# Reshaping a nanobody against UPF0102 protein MAMT_02202

The target is UPF0102 protein MAMT_02202 from Verrucomicrobiota: MSLVSLLFGRPWRKNCELGRWGEREAARFLRRKGYRVLLRNVRIGGGEIDLVCRDASVLVFVEVKTRSSTEYGEPAEAVDAEKRARLVRAAYAYLEELGREEVTYRFDIVEVLAEVQAKHRIRLLSNAFGPP

The starting nanobody, numbered sequentially along its chain: QVQLQESGGGLVQAGGSLRLSCAASGSVSGIYNMGWYRQAPGKEREQVAGIYTDGSTKYADSVKGRFTISRDNDTVYLQMNSLKPEDTAVYYCAAYKYDGGGLHKMRIYWGQGTQVTVSS

Every structure and binding verdict here is computed, not measured.

## CDR3 and the neighbouring loops

Q: Does a candidate with Leu103 to Thr, Arg107 to Asp and Ile108 to Leu retain, exceed or fall short of the starting nanobody's binding?

A: It is predicted to fall far short, with no reliable bound structure. Binder Arg107 formed a salt bridge with target Glu102, which Asp might repel, though any of the replacements could contribute. The starting design remains the current lead.

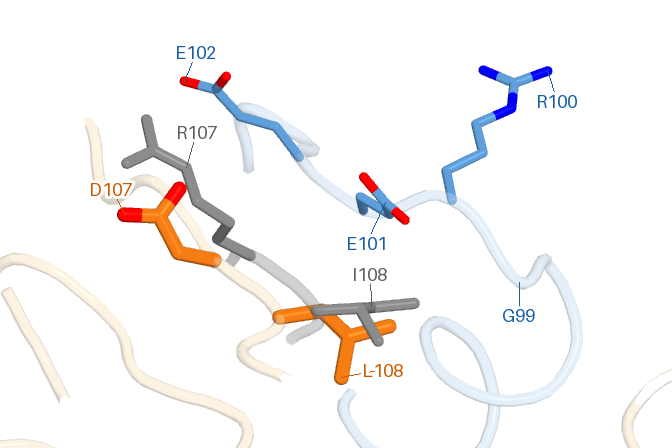
Ile108 to Leu and Arg107 to Asp near target Glu101 and Glu102, with old side chains gray, new ones orange and target residues blue. In every panel, a dashed line is a polar contact in that particular model; the text counts only contacts that most of the models share.

Q: Do Tyr52 to His, Lys58 to Ala and Tyr98 to Asp favour binding or disfavour it?

A: They strongly disfavour it in the prediction, which finds no convincing complex. The original residues supplied a hydrogen bond to target Glu96, salt bridges to Glu96 and Glu97, and aromatic contact with Tyr92 and Tyr105, respectively. Disturbing all these together is probably too much.

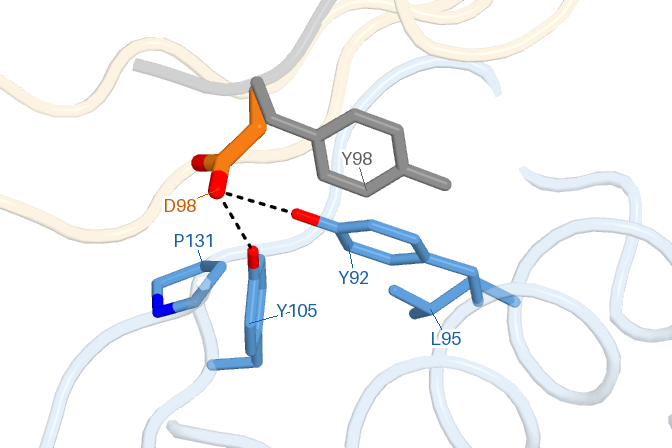
Tyr98 to Asp beside target Tyr92, Leu95 and Tyr105.

Q: Plainly, does Tyr32 to Trp help or harm binding?

A: Neither, really, according to the model. The larger CDR1 ring still meets target Tyr92 and also reaches Pro132, but contacts elsewhere come and go. The current lead keeps Tyr32.

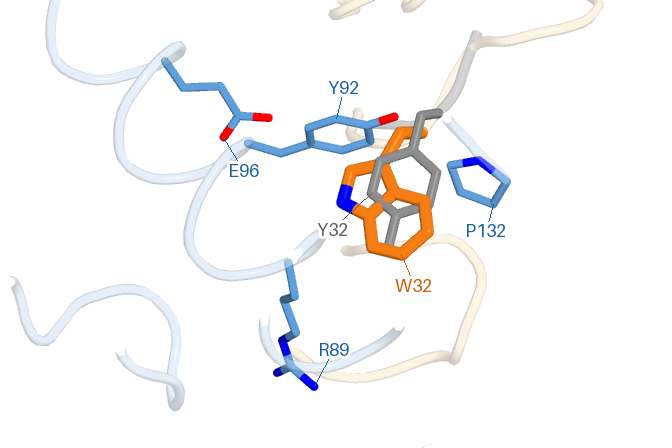
Tyr32 to Trp beside target Tyr92 and Pro132.

Q: What is the verdict on Ile108 to Arg: tighter, looser or the same?

A: Tighter, as predicted, and this becomes the current lead. Arg keeps the backbone pairing with target Glu101, adds a salt bridge to it and hydrogen-bonds to the backbone of target Gly99. A long, positive side chain plausibly suits this acidic loop.

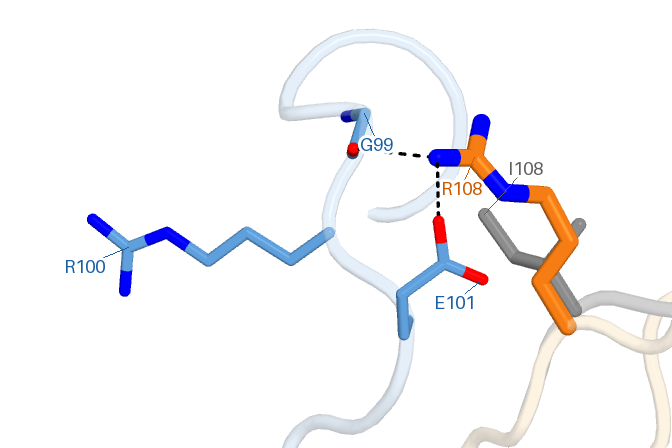
Ile108 to Arg beside target Gly99, Arg100 and Glu101.

Q: How does binding shift, if at all, with Tyr32 to Ile, Lys105 to His and Arg108 to Asn?

A: The prediction shifts sharply downward, leaving no trustworthy pose. Binder Lys105 and Arg108 paired with target Glu102 and Glu101, so losing their charges may hurt, as may losing the ring against target Tyr92.

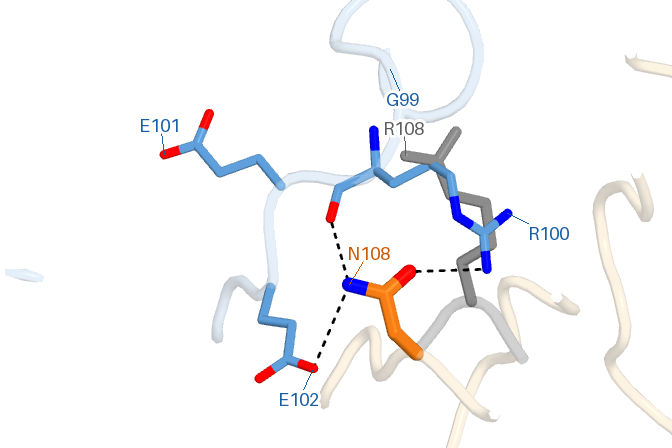
Arg108 to Asn near target Gly99, Glu101 and Glu102.

Q: What is the expected effect of Asp99 to Glu, Leu103 to Gln and Arg108 to Ile?

A: Little or none is expected, so the current lead stands. Ile gives up the salt bridge but keeps the backbone pairing with target Glu101. Gln rests against target Thr104 as Leu did, and Glu grazes target Pro131. Either the bridge is dispensable or the other replacements compensate.

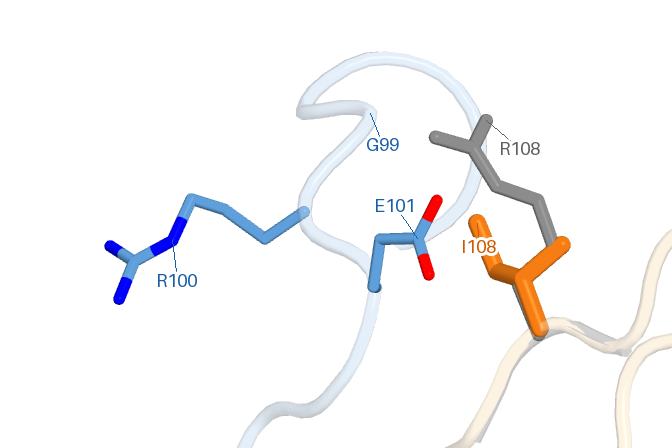
Arg108 to Ile beside target Gly99 and Glu101.

## The target helix and the strand beside it

Q: With Tyr52 to His, Tyr96 to Lys and Gly102 to Leu, does the candidate retain, exceed or fall short of the current lead's binding?

A: It falls far short in the model, with no dependable docked arrangement. Both binder tyrosines engaged target Glu96, by hydrogen bonding and packing respectively. Lys might seem a natural partner for that acid, but this combination does not bear that out.

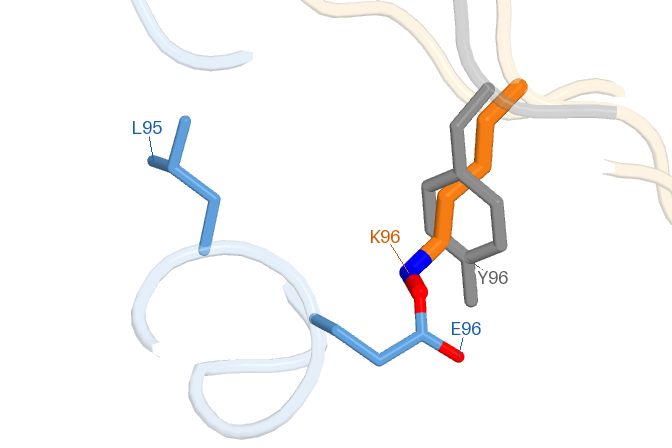
Tyr96 to Lys near target Leu95 and Glu96.

Q: Do Tyr98 to Phe, Gly100 to Leu and Leu103 to Ala favour binding or disfavour it?

A: Neither, the prediction suggests, and none is kept. Phe preserves contact with target Tyr92 and Tyr105 and adds Leu95, hinting that the ring matters more than the hydroxyl. Leu only brushes target Pro131, while Ala lets go of target Thr104.

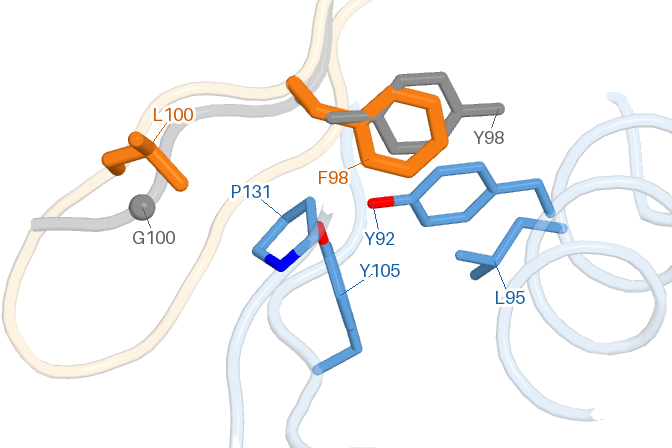
Tyr98 to Phe and Gly100 to Leu near target Tyr92, Leu95, Tyr105 and Pro131.

Q: Do Tyr96 to Trp and Leu103 to Gln help or harm binding?

A: They are predicted to help, and both enter the current lead. Trp and Gln keep their predecessors' partners, target Glu96 and Thr104, while binder Tyr98 gains a hydrogen bond to the backbone of target Tyr92. The broader ring may fit the helix better, but neither replacement is tested alone.

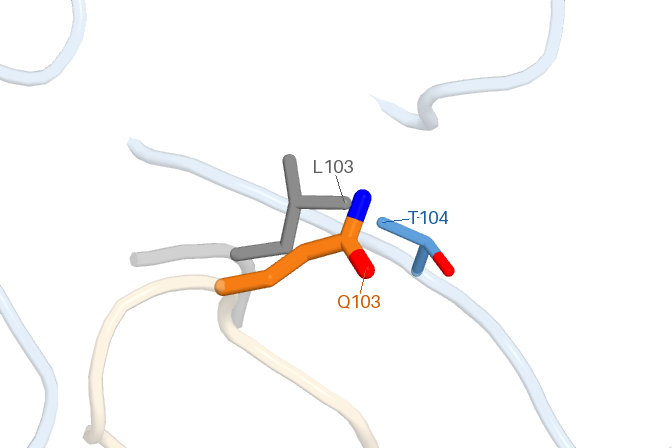
Leu103 to Gln beside target Thr104.

Q: Tighter, looser or the same with Tyr32 to Gln, Tyr52 to Phe and Arg107 to Gly?

A: Modelled binding is looser, so the current lead stays. Gln still touches target Tyr92, but Phe cannot make the hydrogen bond to target Glu96. Gly removes the salt bridge to target Glu102, and binder Lys105 loses its bridge too. These polar losses are the likely cost.

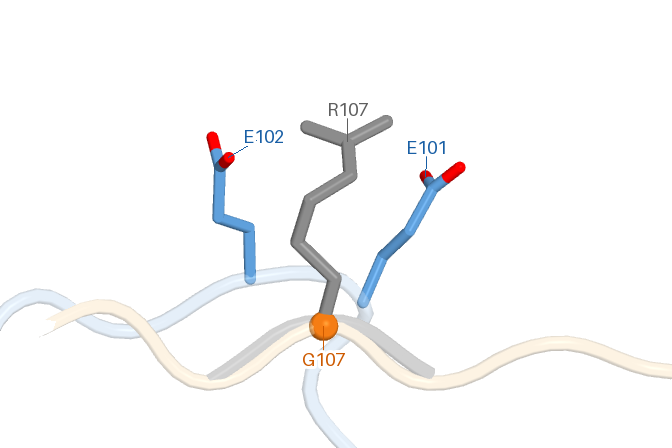
Arg107 to Gly beside target Glu101 and Glu102.

Q: Which way, if any, does binding shift with Gly100 to Tyr and Met106 to Arg?

A: Downward, by prediction, and neither is adopted. Tyr gains a hydrogen bond to target Tyr92. Arg bonds to the backbone of target Leu95, Leu98 and Arg100, but loses Met's packing against Val103 and Tyr105. New hydrogen bonds may not repay placing a charge in a greasy patch.

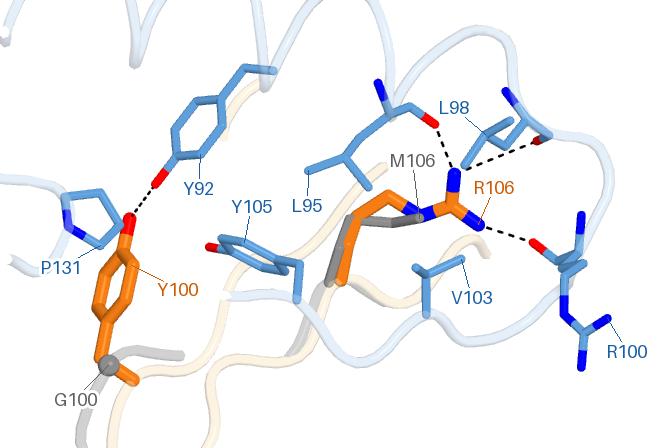
Met106 to Arg and Gly100 to Tyr near target Tyr92, Leu95, Val103 and Tyr105.

Q: What should we expect from Asn33 to Tyr, Tyr52 to Lys, Tyr98 to Asn and Asp99 to Ala?

A: They are expected to diminish binding, leaving the current lead unchanged. Binder positions 33 and 52 lose their hydrogen bonds to target Glu96. Asn bonds to target Tyr92 and Tyr105 but gives up the ring's packing, while Ala loses only a faint contact. Both the acid and the aromatic patch seem less well served.

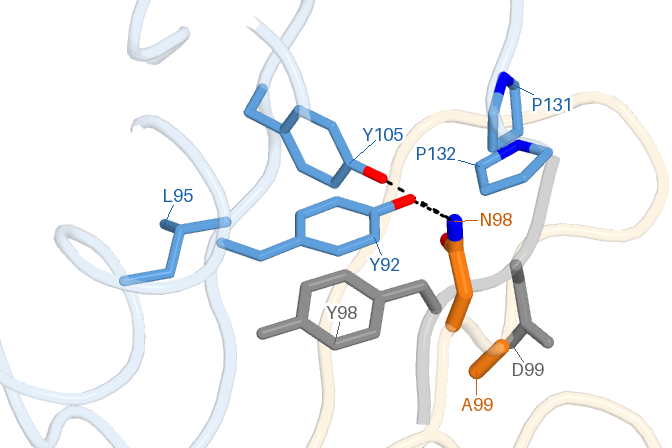
Tyr98 to Asn and Asp99 to Ala near target Tyr92, Tyr105 and Pro131.

## Around target Tyr105

Q: Does the Met106 to Phe candidate retain, exceed or fall short of the current lead's binding?

A: It is predicted to retain it, and the current lead keeps Met. Phe preserves the backbone pairing with target Val103 and contact with Leu95 and Tyr105, trading packing against Val103 for Tyr92. Either hydrophobic side chain appears to fit.

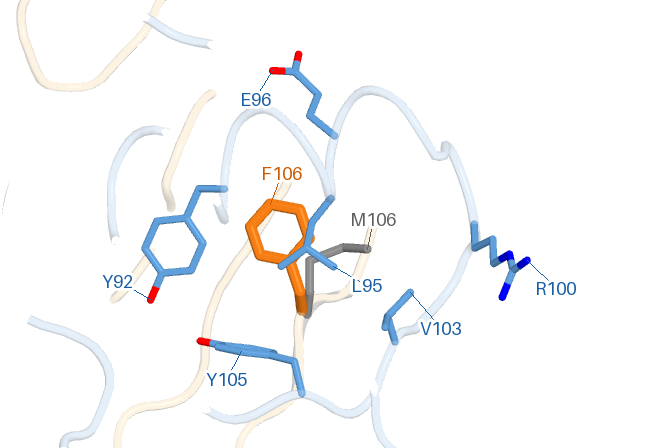
Met106 to Phe among target Tyr92, Leu95, Val103 and Tyr105.

Q: Do Tyr32 to Arg, His104 to Asp, Met106 to Gln and Arg107 to Lys favour binding or disfavour it?

A: The model disfavours them heavily and settles on no credible complex. Binder His104 and Met106 both lay against target Tyr105 and paired with that strand's backbone. Asp and Gln may be too polar there, though the blame cannot be apportioned.

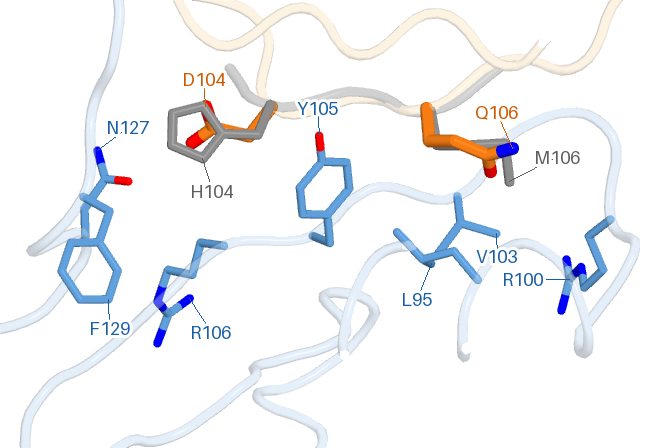
His104 to Asp and Met106 to Gln near target Leu95, Val103 and Tyr105.

Q: Do Asp99 to Glu, His104 to Tyr and Met106 to Phe help or harm binding?

A: They help in the prediction, giving a new current lead. Tyr keeps His's contacts with target Tyr105, Gly130 and Pro131 but drops those with Arg106 and Asn127. Glu makes no lasting contact. Phe alone was neutral, so the gain seems to need another replacement, though the contacts do not clearly explain it.

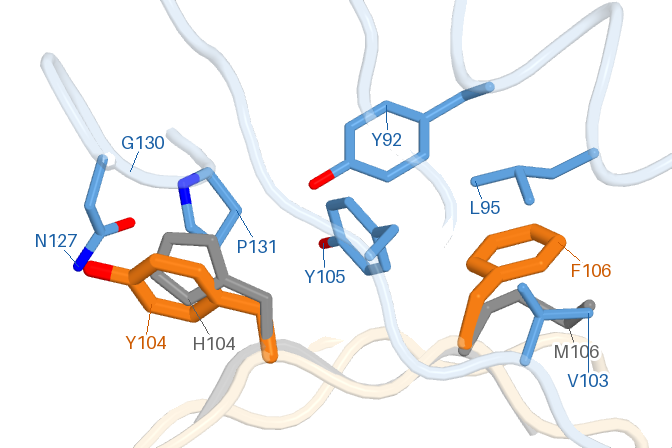
His104 to Tyr and Met106 to Phe near target Leu95, Tyr105 and Pro131.

Q: What is the verdict on Gly30 to Ser, Gly100 to Ser, Tyr104 to Leu and Arg108 to Ile: tighter, looser or the same?

A: Predicted binding is tighter, and all are kept. Leu retains target Tyr105 and Pro131 and newly reaches Phe107, perhaps a better hydrophobic fit. Ile exchanges Arg's polar side-chain bonds for packing against target Gly99 and Glu101. Neither serine holds a contact, but binder Tyr37, Gln47 and Trp96 gain hydrogen bonds to target Glu96. No single replacement can take the credit.

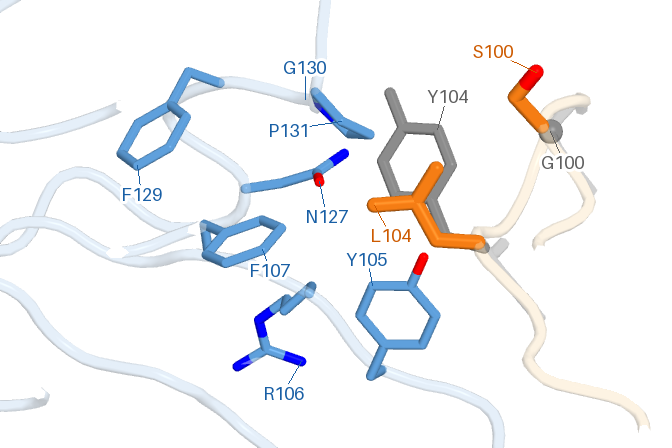
Tyr104 to Leu and Gly100 to Ser near target Tyr105, Phe107 and Pro131.

## What this target wants

That last candidate is the best overall, with a confidently modelled interface and far better predicted binding than the start: QVQLQESGGGLVQAGGSLRLSCAASGSVSSIYNMGWYRQAPGKEREQVAGIYTDGSTKYADSVKGRFTISRDNDTVYLQMNSLKPEDTAVYYCAAWKYESGGQLKFRIYWGQGTQVTVSS

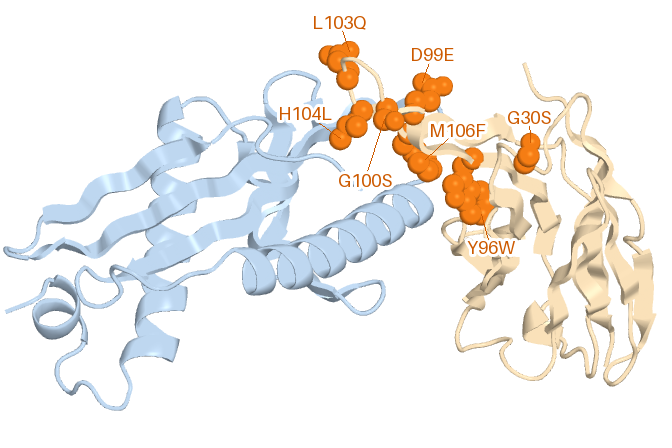
The final complex, target pale blue and binder pale orange, with side chains that differ from the start as orange spheres.

The predictions favour a CDR3 whose backbone at positions 104, 106 and 108 pairs with target Tyr105, Val103 and Glu101. Its side chains should cover the nearby hydrophobic surface: an aromatic ring at 98, Leu or Tyr at 104, and Phe or Met at 106. Position 108 accepts Ile or Arg, depending on context.

Target Glu96 is the polar hub, met by binder Tyr37, Gln47, Tyr52, Lys58, Trp96 and Tyr98. Target Glu102 pairs with the positive charges of binder Lys105 and Arg107.

The predictions argue against replacing binder Tyr52, removing those charges, putting Asp at 104, or putting charged or amide side chains at 98 or 106. These warnings all come from combined replacements, so each remains an inference.